The target is a MoaF-related domain-containing protein from Nocardia.

Target sequence: MKRISTLVTATAVVALNLAGCSSATAGPETTPYGGHFIAKIDNGVVFDLRFTPDGKQLTYRYLAGGHGEETVDPVIAKVGGQTYLITWFEPKTGFTVSHVENYTDHKVDLTWSYTRPDGTHALDLHTATIETAE

Starting binder sequence: MRAEVQEVLAAARKVPSDPSDEAFKERADQLYNKLFAFYQKAKEKGVLENSDDPDLKRLAELAKEFLEVYDEDEERVAELRAEIIETAERLLA

Structure prediction before any mutation:
């Protein structure tokens, strides 16, 4: 019985940026339109969020803390620099969700509004981090 | 934690008892999501270590196993669903 130590070399292709390219080409403004984001909620849930280019559809998919996905019809309003209020209804869950997505500070303030099984109404407040997905 | 137990029970009751039912996966996903929220709160409150309510402790143990086996053992998921219902009903009685 022989031990075989195999060193696996990961090949990383590093594309060099063009010489002399100025930082004045800082990336485009981050908006939800056509955006793809990862949101990590303060309760351990992680979502993949994908907006269509026209902003008329959002697909949220659980990456952690849950299972499933749903495509919904959000309402989007710019409320400041790179900060957007985004609200949608989730037919599968009965939730109404509002996000204030701040792409500059990488922060989301959000609410979940829903009806409990006993008929009482719930309004939960959460925070999340948000990053553009690679 | 009464609200979280009510959410778990309602979701569990919606899952078909037969795993071959075509609605099983989607409704089981909803139960998973409620159990995750319940279990996170149970951990925050120290239920597994310090609860004087044996049914609440039992429900937290069932939630833990459900979350661990969800992608591995569909028959065990169905068994856990039944135990979750019985335990939640006792808690809410």
């Amino acid at each position: 019985m022989k031990r075989i130590s195999t060193l696996v070399t990961a090949t990383a292709v590093v594309a060099l940026n063009l010489a002399g390219c100025s930082s004045a080409t800082a990336g485009p403004e981050t908006t939800p339109y056509g955006g793809h984001f990862i949101a990590k909620i303060d309760n351990g849930v992680v979502f993949d969020l994908r907006f269509t280019p026209d902003g008329k559809q959002l697909t949220y998919r659980y990456l952690a803390g849950g299972h499933g996905e749903e495509t919904v019809d959000p309402v989007i309003a710019k409320v400041g620099g790179q900060t957007y209020l985004i609200t949608w209804f989730e037919p599968k869950t009965g939730f109404t969700v509002s996000h204030v997505e701040n792409y500059t500070d990488h922060k989301v303030d959000l609410t979940w509004s829903y009806t409990r099984p006993d008929g009482t109404h719930a309004l939960d407040l959460h925070t999340a981090t948000i990053e553009t997905a690679e | 934690m009464r609200a979280e137990v009510q959410e778990v029970l309602a979701a569990a009751r919606k899952v078909p008892s037969d795993p071959s039912d075509e609605a099983f996966k989607e409704r089981a996903d909803q139960l998973y999501n409620k159990l995750f929220a319940f279990y996170q709160k149970a951990k925050e409150k120290g239920v597994l270590e310090n609860s004087d309510d044996p049914d609440l402790k039992r429900l937290a143990e069932l939630a833990k196993e459900f979350l661990e086996v969800y992608d591995e053992d569909e028959e065990r998921v169905a068994e856990l669903r039944a135990e979750i219902i019985e335990t939640a009903e006792r808690l809410l009685a």

All structures and binding outcomes here are computed predictions, not measurements.

Problem: What happens when the starting binder, the first parent, takes the replacements Ala10→Leu, Asp29→Arg and Tyr32→His?

Solution: The modelled interaction gets much weaker, with no reliable pose. In the parent, Ala10 on helix 1 touches target Pro117, while Asp29 and Tyr32 on helix 2 meet the target loop at His67. Reversing a charge and shrinking a ring there may spoil the fit.

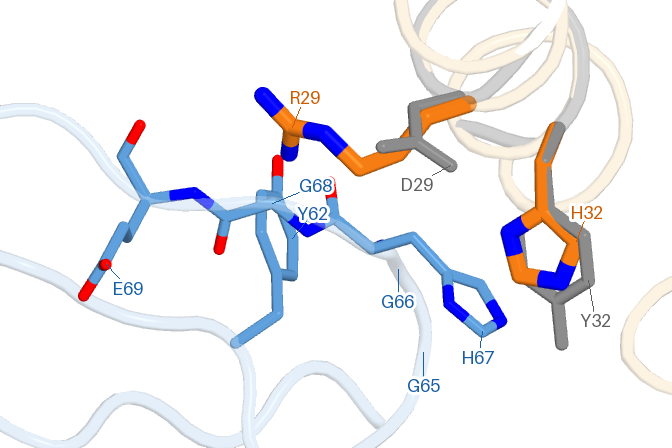
Tyr32→His and Asp29→Arg overlaid near target Gly66 and His67, with old side chains gray, new ones orange and target residues blue. Dashes in these pictures mark polar contacts in a single prediction; the text goes by what most predictions agree on, which may be fewer bonds.

Problem: How does the starting binder fare with Gln6→Met, Glu7→Ala, Ala10→Tyr and Phe36→Asp?

Solution: The modelled interaction is far weaker, and the binder's placement becomes uncertain. The parent's Phe36 covers target Gly44, Val45 and Gly65, a largely nonpolar patch that should suit aspartate poorly. The helix 1 replacements, all near target Pro117, could also contribute.

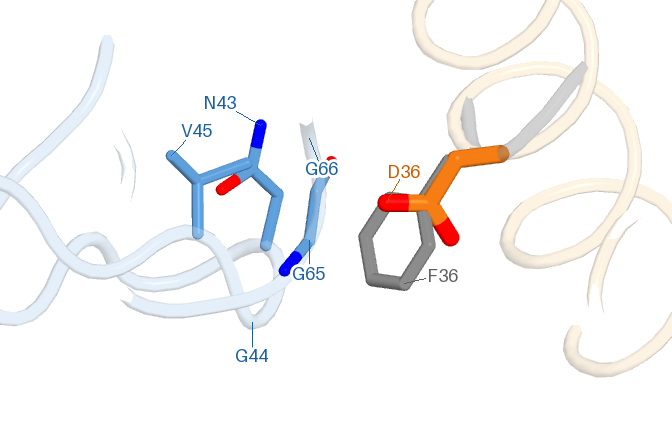
Phe36→Asp overlaid near target Gly44, Val45 and Gly65.

Problem: What do Asp29→Arg, Lys34→Arg and Gln40→Asn do to the binder?

Solution: They make the modelled interaction much weaker, leaving no dependable pose. The parent's Lys34 and Gln40 only graze target Phe95 and Asn43, respectively, and change conservatively. That makes the charge reversal beside target His67 the likeliest cause.

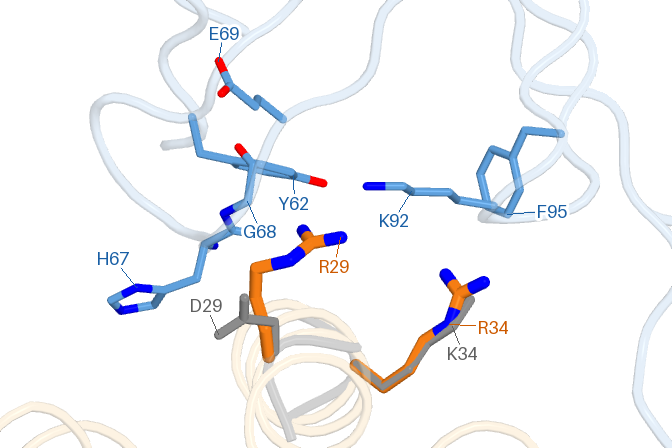
Asp29→Arg and Lys34→Arg overlaid near target His67 and Phe95.

Problem: What follows from Gln6→Phe, Glu7→Met, Glu26→Lys and Asn33→Asp?

Solution: A much weaker modelled interaction follows, without a clear pose. The parent's Asn33 hydrogen-bonds to the backbone of target His67, and aspartate lacks its side-chain hydrogen donor. Lys26 may also repel target Lys92, which Glu26 touches.

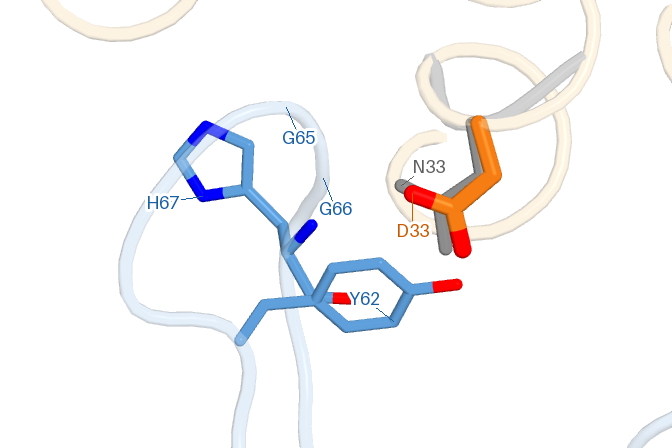
Asn33→Asp overlaid near target Tyr62, Gly66 and His67.

Problem: How does the binder respond to Glu7→Phe and Asn33→Ala?

Solution: The modelled interaction becomes far weaker, and the pose is unresolved. Alanine cannot make Asn33's side-chain hydrogen bond and offers less surface to target Tyr62 and Gly66. Phenylalanine puts a bulky ring where Glu7 meets target Pro117. Either could be responsible.

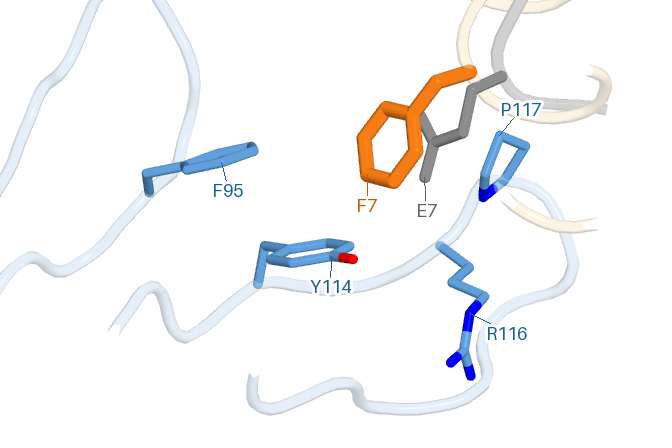
Glu7→Phe near target Tyr114, Arg116 and Pro117.

Problem: What is the effect of Ala3→Met, Glu7→Gln, Phe36→Tyr and Tyr70→Leu?

Solution: The modelled interaction gets much weaker, with no trustworthy placement. The parent's Tyr70, on helix 3, rests against target His67, and leucine lacks its flat ring. Gln7 removes a negative charge near target Arg116, which Ala3 brushes. The effects cannot be separated.

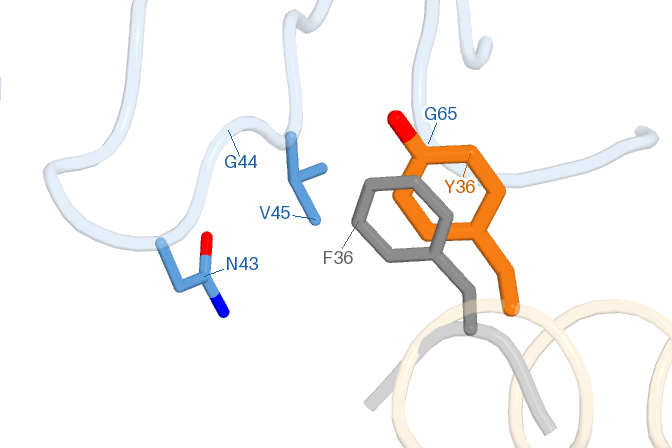
Phe36→Tyr near target Asn43, Gly44, Val45 and Gly65.

Problem: How does a design with Glu26→Arg, Gln30→Ser and Phe36→Tyr compare with the parent?

Solution: Its modelled interaction is far weaker, and its pose is uncertain. The parent's Glu26 lies against target Lys92, and Gln30 lightly touches that lysine and target Thr93. As with Lys26, a positive charge here plausibly brings repulsion.

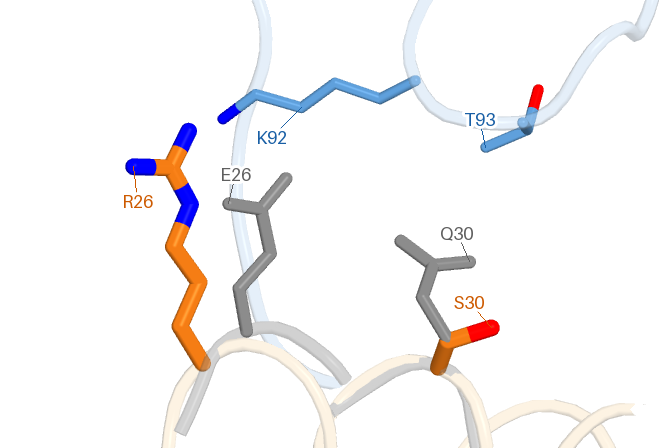
Glu26→Arg and Gln30→Ser overlaid near target Lys92 and Thr93.

Problem: What happens with Gln6→Leu, Glu26→Val and Asn33→Ala?

Solution: The modelled interaction gets much weaker, and no convincing pose emerges. The design gives up both the acid facing target Lys92 and the amide bonded to target His67. Nonpolar side chains seem poor substitutes for that polar chemistry.

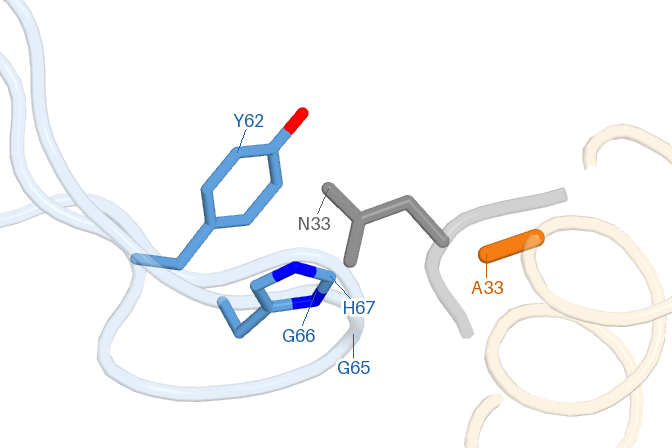
Asn33→Ala near target Tyr62, Gly66 and His67.

Problem: What comes of Gln6→Leu, Gln30→Glu and Phe36→Tyr?

Solution: The modelled interaction gets weaker. Like glutamine, Leu6 only skims target Pro117 and Asp118. Glu30 still brushes target Lys92 but loses Thr93, while Tyr36 keeps target Val45 and Gly65 but loses Gly44. These small losses, with nothing gained, may explain the decline.

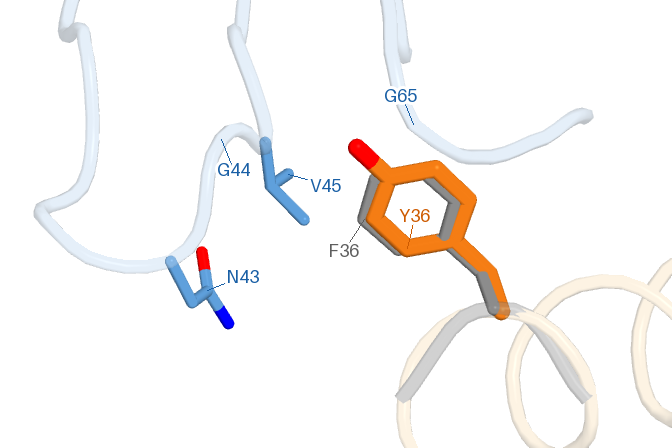
Phe36→Tyr beside target Gly44, Val45 and Gly65.

Problem: How do Asp29→Glu, Tyr70→Val and Asp71→Arg affect the binder?

Solution: They leave the modelled interaction much weaker and the pose undetermined. All these positions meet target His67 in the parent, though Asp71, in a loop, does so only lightly. Lengthening one acid, reversing another's charge and removing a ring probably disrupts the histidine's surroundings.

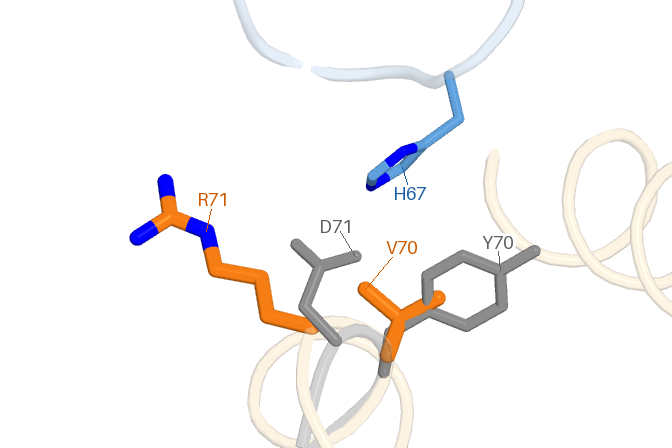
Asp71→Arg and Tyr70→Val overlaid near target His67.

Problem: What results from Glu26→Asp, Phe36→Tyr and Leu67→Met in the binder?

Solution: The modelled interaction gets stronger. The shorter Asp26 forms a salt bridge with target Lys92, where glutamate only made contact. Tyr36 hydrogen-bonds to the backbone of target Asn43, and Met67, on helix 3, has no consistent target contact. Since Tyr36 also appears in weaker designs, the salt bridge is an appealing but unproven explanation. This design becomes the parent.

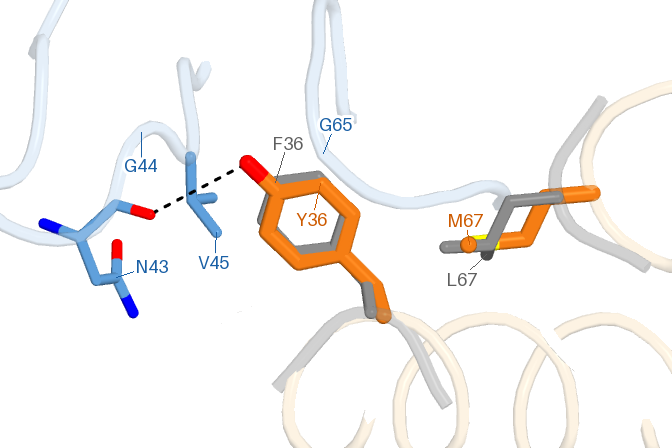
Phe36→Tyr and Leu67→Met, shown with target Asn43, Gly44, Val45 and Gly65.

Problem: What do Gln30→Phe and Leu80→Ile do to this parent?

Solution: They make the modelled interaction stronger. Position 30 trades a hydrogen bond to the backbone of target Lys92 for ring packing on target Thr93, and Asp26 now also presses against Lys92. The extra nonpolar contact may outweigh the lost bond, though Ile80, on helix 4 without steady target contact, could act indirectly. Both replacements pass into the new parent.

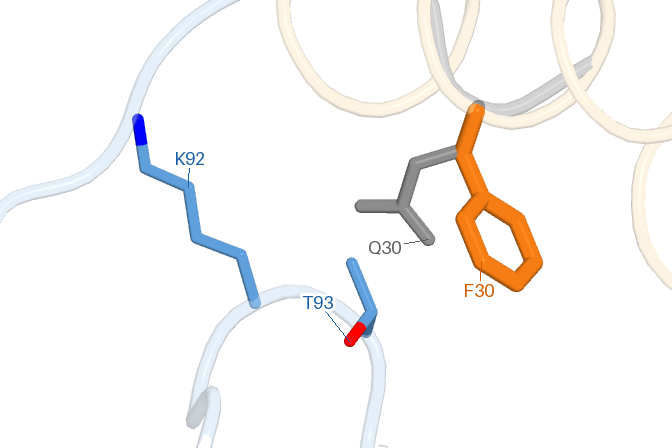
Gln30→Phe near target Lys92 and Thr93.

Problem: How does the parent fare with Asp26→Phe and Phe30→Tyr?

Solution: The modelled interaction becomes far weaker, with no reliable pose. Phenylalanine cannot form the salt bridge to target Lys92, which is probably a bigger disturbance than adding a hydroxyl to the ring on target Thr93.

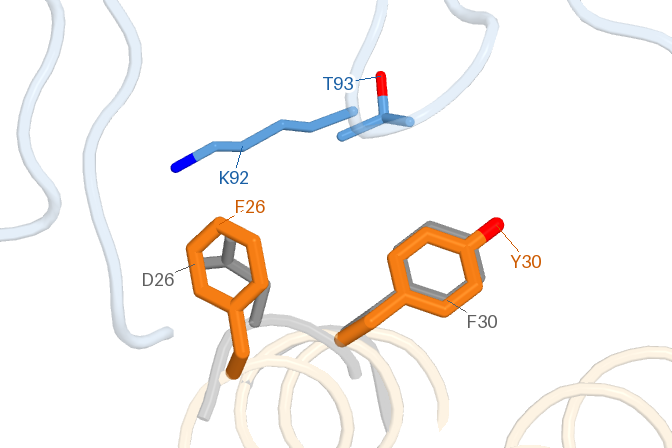
Asp26→Phe and Phe30→Tyr overlaid near target Lys92 and Thr93.

Problem: What happens with Asp29→Leu and Tyr70→Arg?

Solution: The modelled interaction gets much weaker. Both parent residues touch target His67, but the binder now sits differently, with Leu29 against target Phe95 and Trp112 and Arg70 making no consistent contact. The new hydrophobic packing apparently does not compensate.

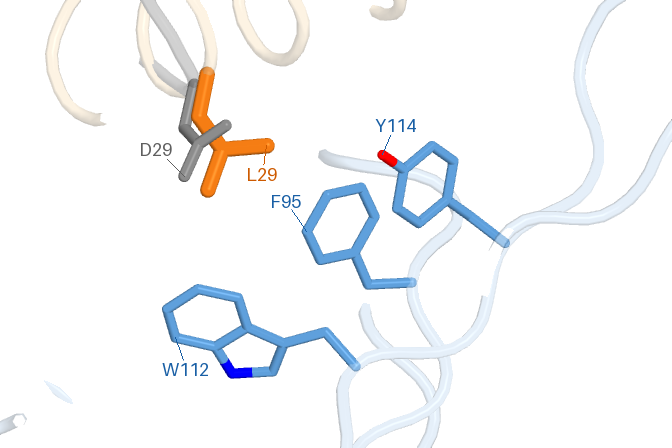
Asp29→Leu overlaid near target Phe95, Trp112 and Tyr114.

Problem: What is the effect of Phe30→Tyr, Tyr36→Trp and Gln40→Arg?

Solution: The modelled interaction is far weaker. Tyr30 keeps target Thr93, Trp36 covers target Gly44, Val45 and Gly65, and Arg40 takes over hydrogen bonding to the target Asn43 backbone. Elsewhere, however, binder Glu7 loses the hydrogen bond and packing with target Tyr114 and the salt bridge with target Arg116 that it has in this parent. Larger side chains on helix 2 may displace helix 1.

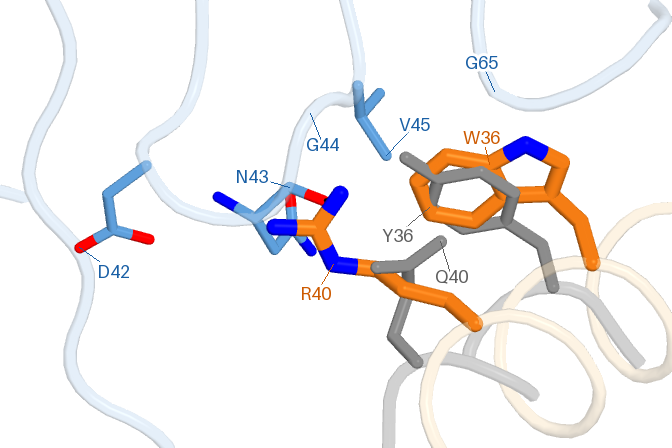
Tyr36→Trp and Gln40→Arg near target Asn43, Gly44, Val45 and Gly65.

Problem: What follows from Ala3→Gly, Glu7→Gln and Tyr32→Trp?

Solution: The modelled interaction gets much weaker, and the placement is unclear. Neutral Gln7 cannot keep the salt bridge to target Arg116. Glycine may also loosen helix 1, and tryptophan may crowd target Gly66 and His67, where Tyr32 rests.

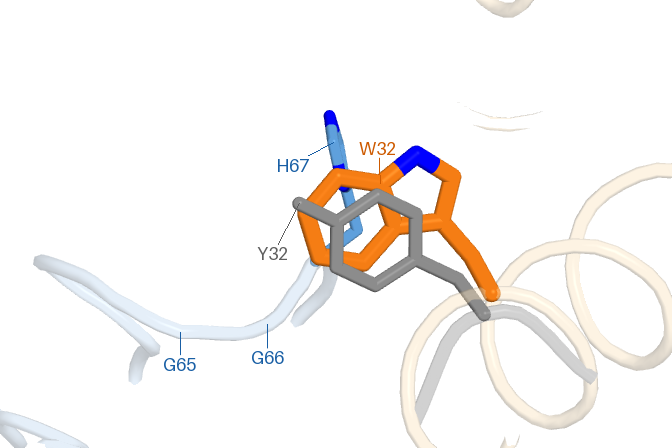
Tyr32→Trp near target Gly65, Gly66 and His67.

Problem: How does a design with Val5→Ile, Gln6→Met, Ala28→Arg and Tyr36→Phe compare with the parent?

Solution: Its modelled interaction is stronger. Met6 lies against target Arg116, Pro117 and Asp118, where glutamine made only glancing contact. Phe36 gives up the bond to target Asn43 but regains Gly44. Ile5 and Arg28 have no steady target contact. Better nonpolar packing is a plausible cause, though no replacement is tested alone. This design becomes the parent.

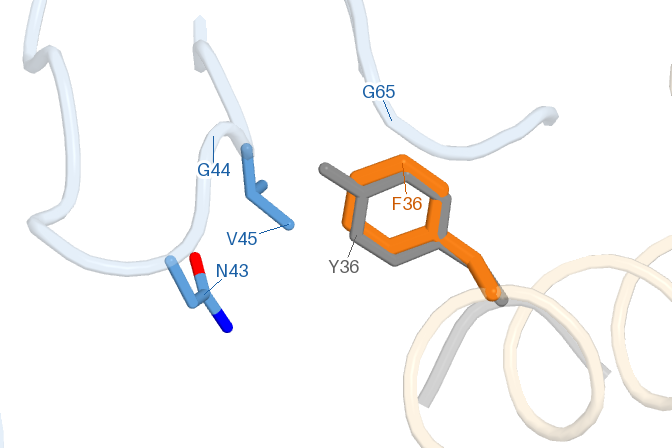
Tyr36→Phe near target Asn43, Gly44, Val45 and Gly65.

Problem: What do Met6→Tyr and Asp29→Tyr do?

Solution: They make the modelled interaction far weaker, with no dependable pose. Rigid rings replace the flexible methionine on target Pro117 and the small acid beside target His67, and either may fit poorly.

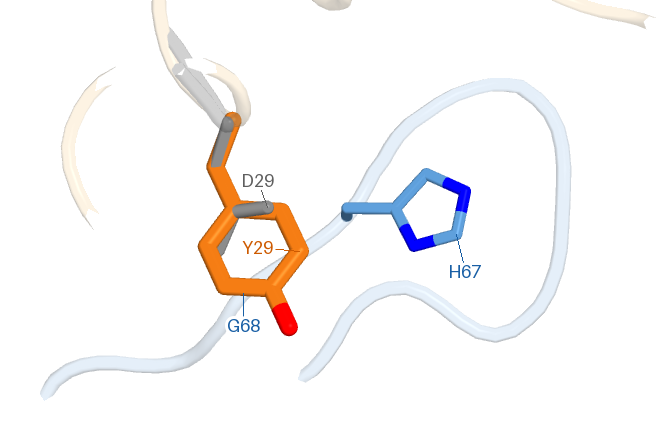
Asp29→Tyr overlaid near target His67 and Gly68.

Problem: What comes of Met6→Asn and Asp29→Leu?

Solution: The modelled interaction gets much weaker. The pose changes, Asn6 has no consistent target contact, and Leu29 again lies on target Phe95 and Trp112. This repetition suggests that leucine here draws the binder away from its original site.

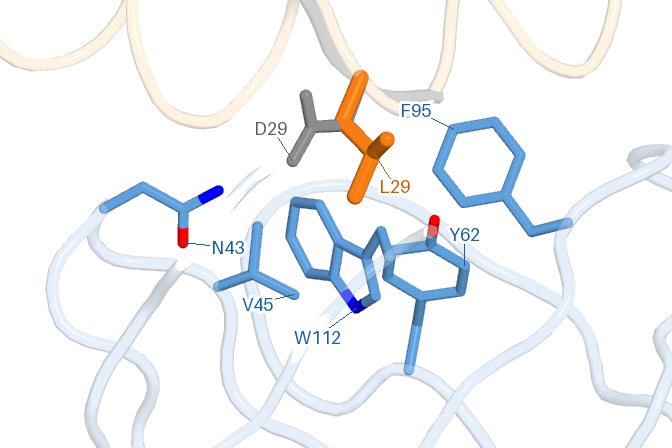
Asp29→Leu overlaid near target Tyr62, Phe95 and Trp112.

The best design overall carries Val5→Ile, Gln6→Met, Glu26→Asp, Ala28→Arg, Gln30→Phe, Leu67→Met and Leu80→Ile, with Phe36 restored. Its modelled interaction is much stronger than the starting binder's, and its interface is confidently predicted.

Final binder sequence: MRAEIMEVLAAARKVPSDPSDEAFKDRRDFLYNKLFAFYQKAKEKGVLENSDDPDLKRLAELAKEFMEVYDEDEERVAEIRAEIIETAERLLA

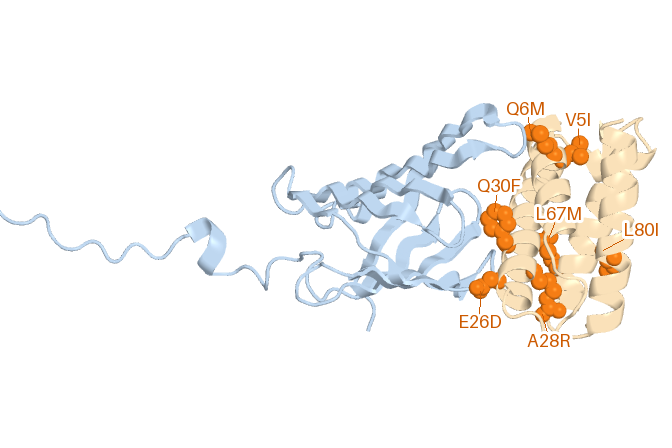
The final complex, with the target pale blue, the binder pale orange and side chains that differ from the start as orange spheres.

Because replacements come in groups, the preferences at individual positions are inferences. On helix 1, the predictions favor flexible Met6 and small Ala10 against target Pro117, with acidic Glu7 bonding to target Tyr114 and Arg116. On helix 2, they favor a short acid at 26 for target Lys92, phenylalanine at 30 on target Thr93, and phenylalanine at 36 over target Gly44, Val45 and Gly65, where tyrosine can also serve. Around target His67, they favor keeping Asp29, the rings of Tyr32 and Tyr70, and the hydrogen-bonding amide of Asn33.

The predictions argue against removing the negative charge at binder positions 7 or 26, putting larger or hydrophobic side chains at 29, placing aspartate or tryptophan at 36, and disturbing the residues that surround target His67.